The target was a bacteriocin from Lentilactobacillus.

Target sequence: MKTKTMIATGLLTAGLGLGAVSTTANAASWHKGTPSALRGKWKTKPWTQSGYKYDYRSFISAHKIISEVRGLNGGPSDMAAPTVQHARYKYLGNHLYKFKGTSLGTSPSSCYIKWKSHNHIVIKPWSNNKVFSYYRY

Starting nanobody, numbered sequentially rather than by an antibody scheme: EVQLVESGGGLVQPGGSLRLSCAASGGTSGSGGWGWFRQAPGKEREFVAAIYSVFDLTAYADSVKGRFTISADNSKNTAYLQMNSLKPEDTAVYYCAKDKKDGDDDWGQGTLVTVSS

Modelled complex:
Amino acid sequence: MKTKTMIATGLLTAGLGLGAVSTTANAASWHKGTPSALRGKWKTKPWTQSGYKYDYRSFISAHKIISEVRGLNGGPSDMAAPTVQHARYKYLGNHLYKFKGTSLGTSPSSCYIKWKSHNHIVIKPWSNNKVFSYYRY
Amino acid sequence: EVQLVESGGGLVQPGGSLRLSCAASGGTSGSGGWGWFRQAPGKEREFVAAIYSVFDLTAYADSVKGRFTISADNSKNTAYLQMNSLKPEDTAVYYCAKDKKDGDDDWGQGTLVTVSS
């Protein structure tokens, strides 16, 4: 492999690089699954709403990202974003990854995840401009 | 269905400045990143700059670092490219692009920048 755009070690591929040569052999196309470094169980700090405590949890496995909001003291639990089944990803540089796949049933689904450290990632669901810090557990 | 419209191109002398704008229409929510690319005559399209504001992250091609600045205004659904210290080799058609949910980008039609005496 010698696909060398000298700027490739930075950020080449904002998903925008149709005319751009891949910075590495794996950056030009979608890779199946998820990066192994991101796999695991992840949760946010808890928050309180209407007397109940909740956290968000994301489970990243070989081929999917499944998220939930979890009631910690009696409140209801439910599915949450992001949920990305049949996941594929691109590395965007600076530890930023974009994921795509399907949500429940039929719709396209995507998100961004930025790796901060072994025990800390930041997830942005596609549908809003909020980011969430998740910690490995 | 999302349309991107670039503006701000034109003729400028070496050492001059231009500011490009890219406005998106069509109701994009849950923003993806923005990028600027350029294509000079007889050359392939090349990356110029990208921004992911929610991560406070920008990236630039080596050839423009220190001279060009990408920014975005979420409230206006618009991205910008401030181009300073322009050189003749910056002459190109500049395209903006916006990341899409399903992985394919939206592209503008381009705006011409000519740097010449």
């Amino acid at each position: 492999m010698k696909t060398k755009t000298m700027i490739a070690t930075g950020l080449l591929t904002a998903g925008l690089g149709l005319g751009a040569v891949s910075t590495t052999a794996n950056a030009a196309s979608w890779h199946k699954g998820t990066p192994s470094a991101l796999r695991g169980k992840w949760k946010t700090k808890p928050w309180t709403q209407s007397g109940y405590k909740y956290d968000y949890r994301s489970f990243i496995s070989a081929h999917k990202i499944i998220s939930e909001v979890r009631g910690l003291n009696g409140g209801p639990s439910d599915m949450a974003a992001p949920t990305v089944q049949h996941a594929r990803y691109k590395y965007l540089g600076n530890h930023l990854y974009k994921f795509k796949g399907t949500s429940l049933g039929t719709s396209p689904s995507s998100c961004y995840i930025k790796w901060k450290s072994h025990n800390h990632i930041v997830i942005k669901p596609w549908s809003n401009n909020k980011v969430f810090s998740y910690y490995r557990y | 269905e999302v349309q991107l419209v670039e503006s701000g191109g034109g003729l400028v002398q070496p050492g001059g400045s231009l500011r490009l704008s890219c406005a998106a229409s069509g109701g994009t929510s849950g923003s993806g990143g923005w990028g600027w690319f350029r294509q000079a005559p007889g050359k392939e399209r090349e990356f110029v700059a990208a921004i992911y504001s929610v991560f406070d992250l920008t990236a630039y091609a080596d050839s423009v670092k220190g001279r060009f600045t990408i920014s975005a205004d979420n409230s206006k659904n618009t991205a910008y490219l401030q181009m300073n210290s322009l050189k003749p080799e910056d002459t190109a058609v500049y395209y903006c692009a916006k990341d899409k949910k399903d992985g394919d980008d939206d592209w503008g039609q381009g705006t011409l920048v000519t740097v010449s005496s």

All structures, and every gain, loss or preservation of binding, were computed rather than measured.

Step 1 put tyrosine in place of Asp105, in the binder's CDR3, and the substitution was predicted to be binding-neutral. Neither side chain held a steady contact with the target. As the pose shifted, binder Ser31 lost its hydrogen bonds to target Asn129 while binder Asp102 settled against target Pro108, perhaps part of an even trade. The starting design remained the incumbent.

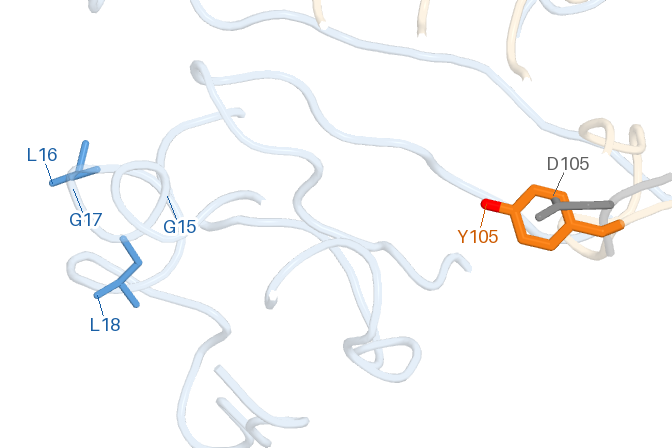
Tyrosine (orange, new) in place of binder Asp105 (gray, old), with target Gly15, Leu16, Gly17 and Leu18 in blue. In every panel, a dashed line is a polar contact in that particular model; the text goes by what most predictions agree on, which may be fewer bonds.

Step 2 tried lysine in place of Leu57, in CDR2, and there was reason to expect much weaker binding. The leucine had rested against target Asn94 and Leu96, whereas the variant could not be placed on the target reliably. A charged group probably suited this partly nonpolar patch poorly. The incumbent stood.

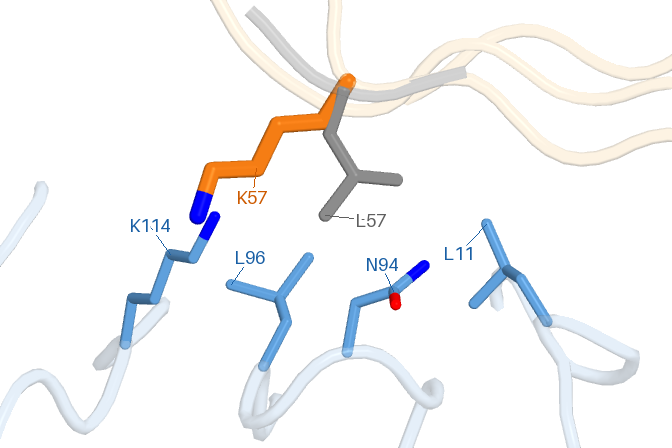
Lysine in place of Leu57, overlaid on the earlier pose, with target Asn94, Leu96 and Lys114.

In step 3, the variant with glutamine in place of Lys101, in CDR3, was predicted to perform on par with the incumbent. Like lysine, glutamine lay against target Ser109 and Trp126, hydrogen-bonded to the backbone of target Pro108, and bonded through its own backbone to target Ser110. A long polar side chain apparently sufficed without the charge. Lysine stayed.

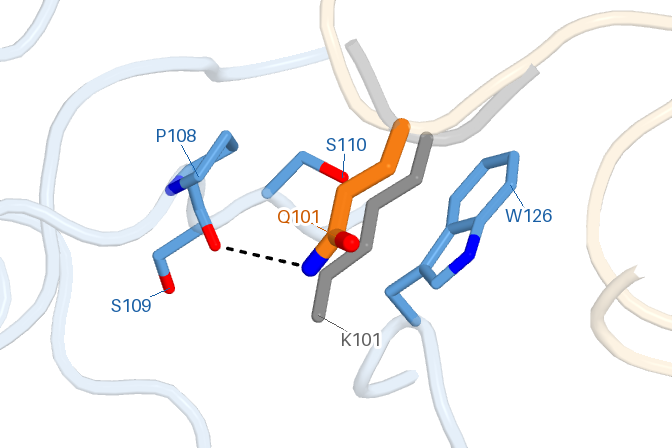
Glutamine in place of Lys101, with target Pro108, Ser109, Ser110 and Trp126.

Step 4 put tyrosine in place of the binder's Lys100, in CDR3, which was predicted to hinder binding severely. The lysine's only steady contact had been a hydrogen bond from its backbone to target Lys98, and the variant had no dependable pose. Tyrosine offers the same backbone groups, so that contact did not explain the loss. The substitution was dropped.

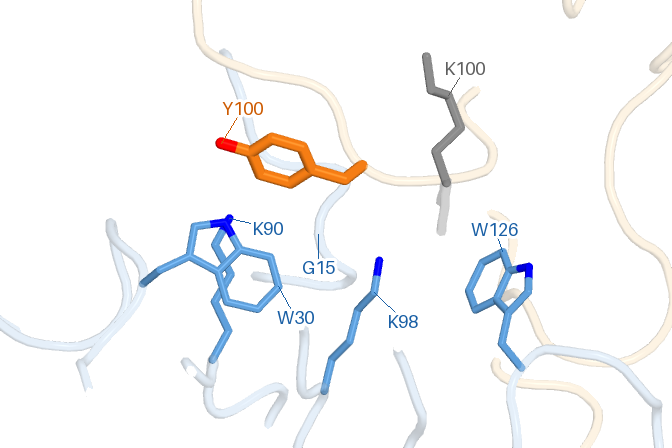
Tyrosine in place of binder Lys100, overlaid on the earlier pose, with target Trp30, Lys90, Lys98 and Trp126.

Step 5 tried tyrosine in place of Leu57, and there was reason to expect stronger binding. Tyrosine kept the contacts with target Asn94 and Leu96, extended to Leu92 and Gly93, and hydrogen-bonded to the Leu92 backbone. A ring tipped with a hydroxyl seemed to suit this mix of leucine side chains and accessible backbone, although the shifted pose gave up some hydrogen bonding elsewhere. This variant became the incumbent.

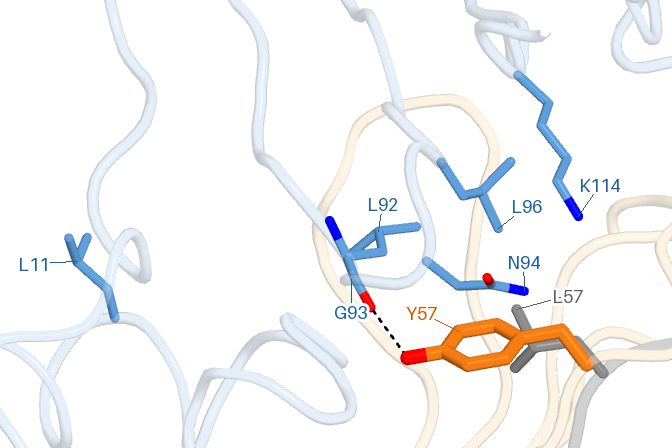
Tyrosine in place of Leu57, with target Leu92, Gly93, Asn94 and Leu96.

Step 6 combined tryptophan in place of Ser29 with isoleucine in place of Gly35, both in CDR1, and the variant's modelled performance was about level with the incumbent's. Position 29 only grazed target Trp126 before and after, and position 35 made no lasting contact. CDR3 gained salt bridges to target Lys98 and Lys100, but backbone hydrogen bonds to target Tyr112 and Lys98 were lost elsewhere. Neither substitution was kept.

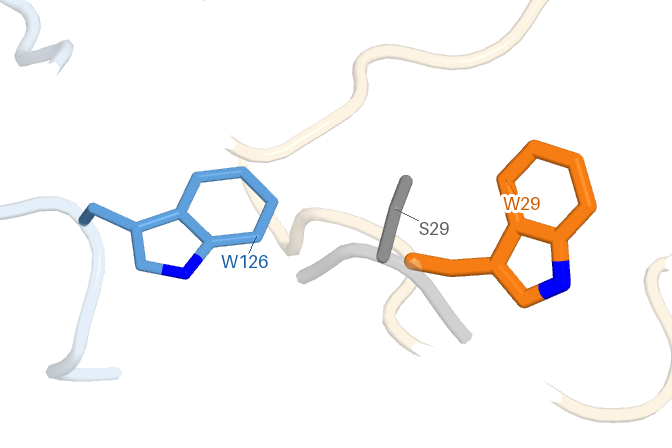
Tryptophan in place of Ser29, with target Trp126.

Step 7 put leucine in place of Phe55, in CDR2, which was computed to hinder binding greatly. The phenyl ring had spanned target Leu96, Tyr112, Lys114, Lys124 and Val131. Leucine no longer reached Lys114 or Val131, and the binder's neighboring Val54 and Tyr57 also lost some packing. Hydrophobicity alone seemed insufficient on a surface broad enough for a flat aromatic ring. Phenylalanine stayed.

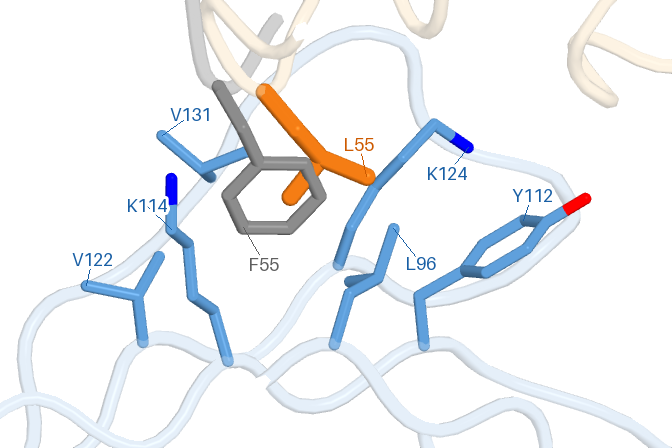
Leucine in place of Phe55, with target Leu96, Tyr112, Lys114, Val122, Lys124 and Val131.

Step 8 tried asparagine in place of Gly32, in CDR1, and the calculations gave reason to expect tighter binding. Glycine had merely brushed target Tyr112 and Trp126. Asparagine nestled against both and hydrogen-bonded to target Lys124 and the Trp126 backbone. Its compact amide, both donor and acceptor, probably filled a gap while satisfying nearby polar groups. Binder Ser29 and Ser31 also gained contacts with target Asn129. Asn32 joined Tyr57 in the incumbent.

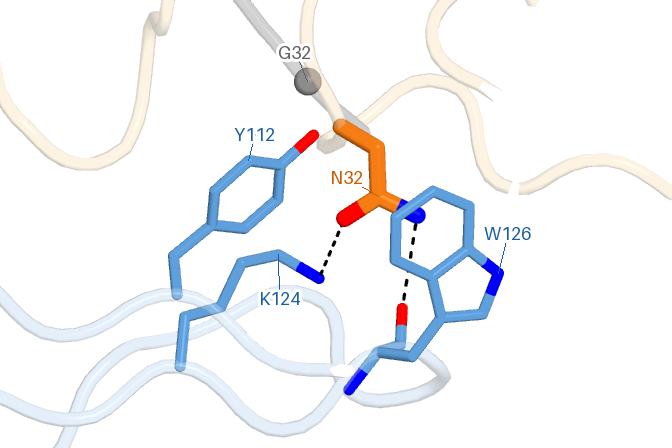
Asparagine in place of Gly32, with target Tyr112, Lys124 and Trp126.

In step 9, the variant with phenylalanine in place of Asp99, in CDR3, was predicted to perform far worse than the incumbent. Aspartate had formed a salt bridge with target Lys98, hydrogen-bonded to target Tyr112 and leaned on target Trp126. A phenyl ring could supply neither polar interaction, which may be why no convincing pose emerged. Aspartate was retained.

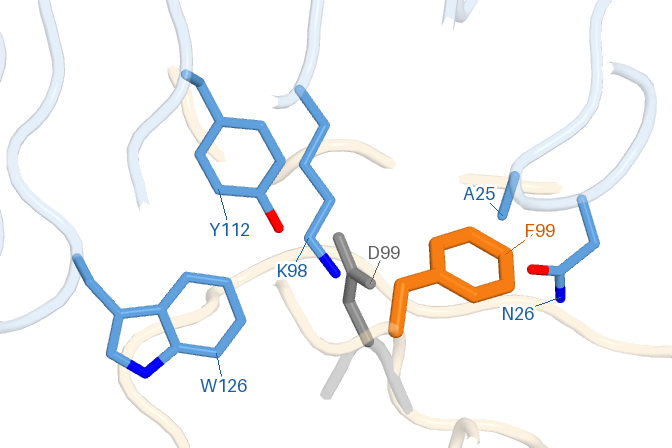
Phenylalanine in place of Asp99, overlaid on the earlier pose, with target Lys98, Tyr112 and Trp126.

Step 10 paired leucine in place of Tyr57 with arginine in place of binder Lys100, and together they were predicted to hinder binding. Leucine still touched target Asn94 but lost Gly93 and the hydrogen bond to the Leu92 backbone. Arginine preserved the backbone bond to target Lys98. These contacts, along with step 5, pointed toward the missing tyrosine, though arginine's own effect was not isolated. Both were discarded.

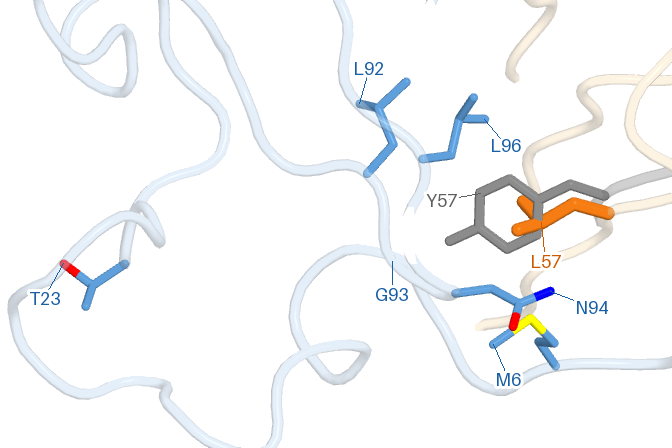
Leucine in place of Tyr57, with target Leu92, Gly93, Asn94 and Leu96.

Step 11 introduced leucine in place of Ser29 and glutamate in place of Asp105, and there was reason to expect stronger binding from the pair. Leucine traded serine's hydrogen bond to target Asn129 for packing along the target loop of Ser127, Asn128 and Asn129. Glutamate, a methylene longer than aspartate, reached target Lys98 in a salt bridge. Either or both could have accounted for the gain, and both entered the incumbent.

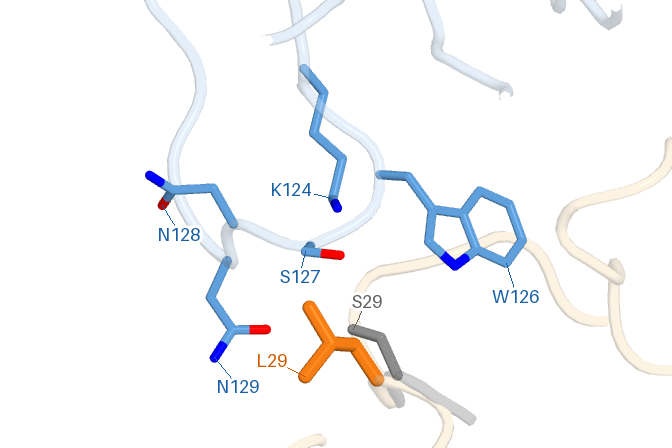
Leucine in place of Ser29, with target Trp126, Ser127, Asn128 and Asn129.

In step 12, the variant with isoleucine in place of Thr28 and glycine in place of Asn32 performed worse than the incumbent in the predictions. Position 28, in CDR1, lost its faint touch on target Trp126. Glycine gave up asparagine's hydrogen bonds and close fit against target Tyr112 and Trp126, and binder Leu29 left its target loop. Step 8 made the loss of asparagine the likelier cause, without clearing isoleucine. Neither was adopted.

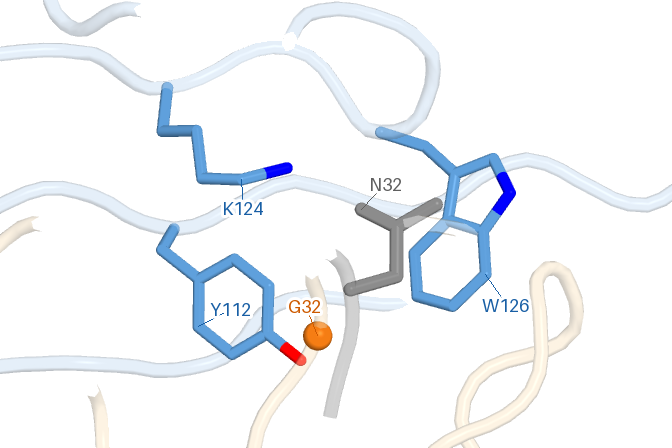
Glycine in place of Asn32, with target Tyr112, Lys124 and Trp126.

Step 13 put serine in place of Lys101, which was predicted to hinder binding sharply. Serine kept the backbone bond to target Ser110 and the contact with Trp126, but no longer lay against Pro108 or Ser109. In the shifted pose, binder Leu29 also lost its packing. Since glutamine had been tolerated here in an earlier design, lost length was a more plausible cause than lost charge. The incumbent was unchanged.

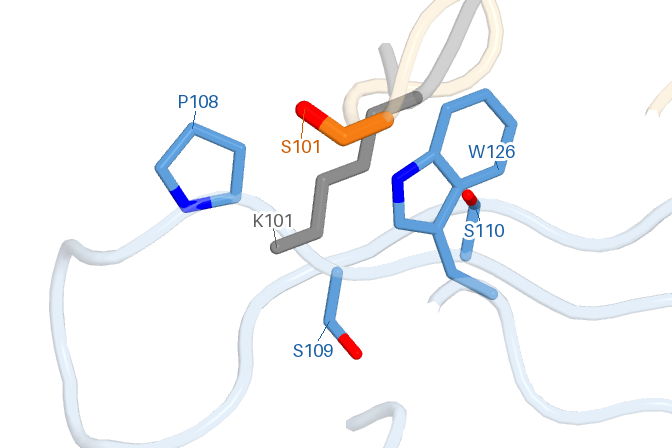
Serine in place of Lys101, with target Pro108, Ser109, Ser110 and Trp126.

Step 14 combined proline in place of Val54, in CDR2, with serine in place of Asp99, and much weaker binding was to be expected. Valine had sat against target Lys124 and Val131, and aspartate had paired with target Lys98. The variant yielded no trustworthy pose. Serine removed the charge and proline may have distorted CDR2, but their effects could not be separated. The pair was dropped.

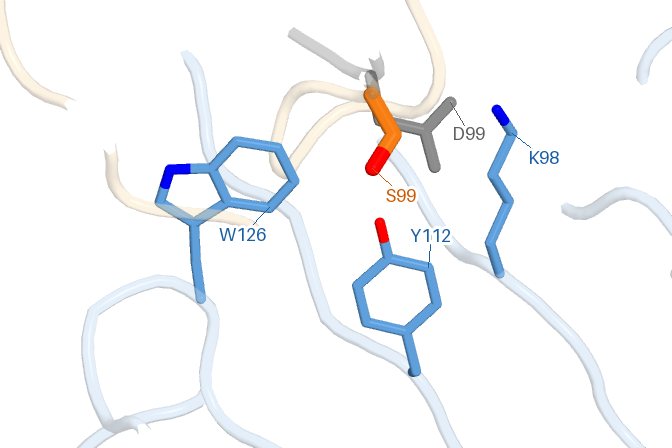
Serine in place of Asp99, overlaid on the earlier pose, with target Lys98, Tyr112 and Trp126.

In step 15, the variant with serine in place of Gly103, in CDR3, was computed to perform far below the incumbent. Glycine had skimmed target Trp30, Lys98, Lys100 and Ser110. Serine gained a backbone hydrogen bond to target Lys98, and nearby CDR3 residues added contacts too, but the pose moved and binder Leu29 came off target Ser127 through Asn129. Local gains thus seemed to carry a cost across the interface. Glycine stayed.

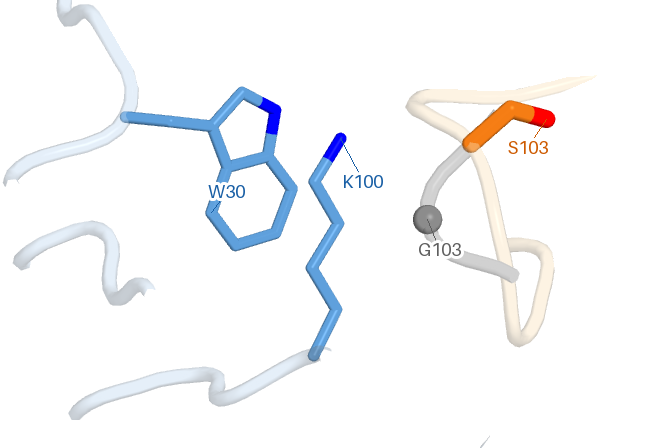
Serine in place of Gly103, with target Trp30 and Lys100.

Step 16 put threonine in place of Ser31, in CDR1, and serine in place of Tyr52, in CDR2, a combination predicted to hinder binding heavily. Ser31 had hydrogen-bonded to target Lys124 and Asn129, while Tyr52 had covered target Leu92, Leu96 and Tyr112. The variant could not be positioned with any certainty. Loss of the ring, crowding by threonine's extra methyl, or both might have been responsible. Neither substitution was carried forward.

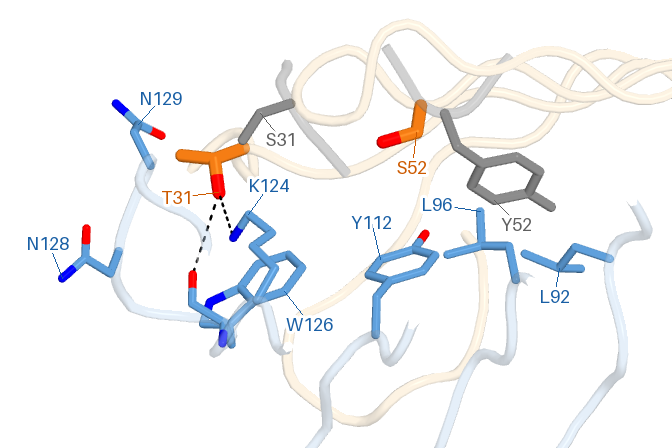
Threonine in place of Ser31 and serine in place of Tyr52, with target Leu92, Leu96, Tyr112, Lys124 and Asn129.

Step 17 tried tyrosine in place of Gly103, and there was reason to expect far weaker binding. For all its size, tyrosine made only glancing contact with target Lys98. The pose shifted, drawing binder Leu29 off target Asn128 and Asn129, and binder Phe55 off target Val122. Taken with the serine result, this suggested that CDR3 depended on glycine's small size or backbone freedom. The incumbent stood.

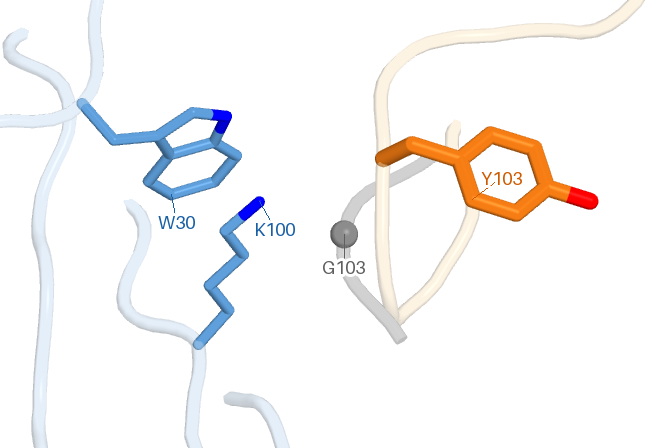
Tyrosine in place of Gly103, with target Trp30 and Lys100.

In step 18, the variant with phenylalanine in place of Leu29 and leucine in place of Gly103 was predicted to fare much worse than the incumbent. Phenylalanine held target Ser127 but not Asn128 or Asn129, and the new leucine scarcely met target Trp30. The result matched the other replacements of Gly103, so phenylalanine's share remained unknown. Neither substitution was kept.

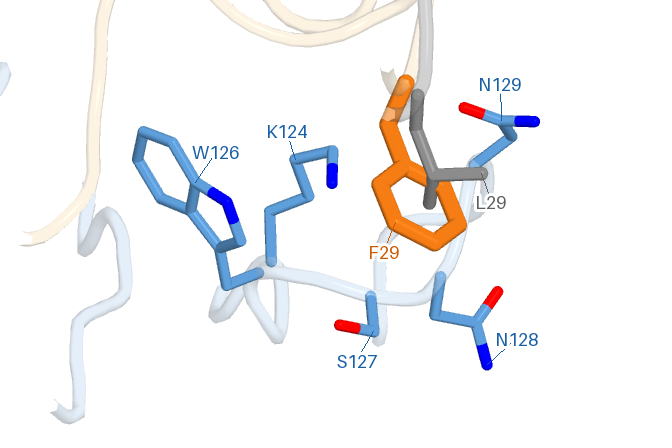
Phenylalanine in place of Leu29, with target Trp126, Ser127, Asn128 and Asn129.

The best design overall was the incumbent from step 11, predicted to bind far better than the start, with a confidently modelled interface. It carried leucine in place of Ser29, asparagine in place of Gly32, tyrosine in place of Leu57 and glutamate in place of Asp105.

Final sequence: EVQLVESGGGLVQPGGSLRLSCAASGGTLGSNGWGWFRQAPGKEREFVAAIYSVFDYTAYADSVKGRFTISADNSKNTAYLQMNSLKPEDTAVYYCAKDKKDGDEDWGQGTLVTVSS

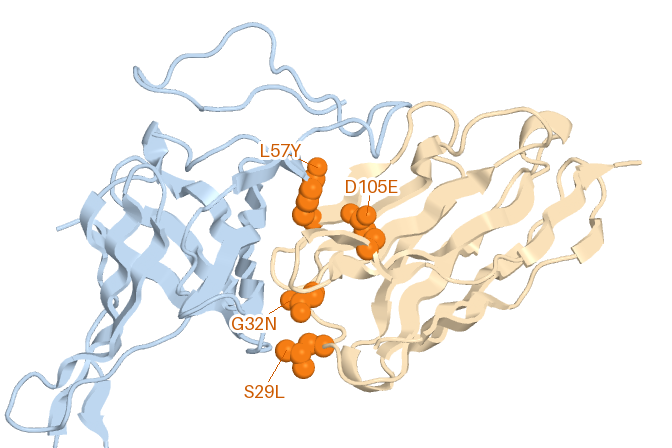
The whole final complex, with the target pale blue, the binder pale orange and the side chains that differ from the start as orange spheres.

Against this target, the predictions favored aromatic side chains in the binder's CDR2. Phe55 covered the strand surface from target Leu96 and Tyr112 across to Val131, and Tyr57 added a hydrogen bond to the target's Leu92 backbone. Binder Tyr52 and Val54 packed alongside, though neither was changed alone. In CDR1 they favored a compact hydrogen-bonding asparagine at 32, beside Ser31, facing target Lys124 and Trp126. In CDR3 they favored aspartate at 99 for target Lys98 and Tyr112, a long polar side chain such as lysine or glutamine at 101, and glycine at 103. Binder Leu29 and Glu105 were favored as a pair, meeting the target's Ser127 to Asn129 loop and Lys98 respectively.

The binder choices that the predictions argued against were lysine at 57, leucine at 55, phenylalanine at 99, tyrosine at 100, serine at 101 and every side chain tried at 103. New contacts did not by themselves signal better predicted binding, particularly when a shifted pose gave up packing elsewhere.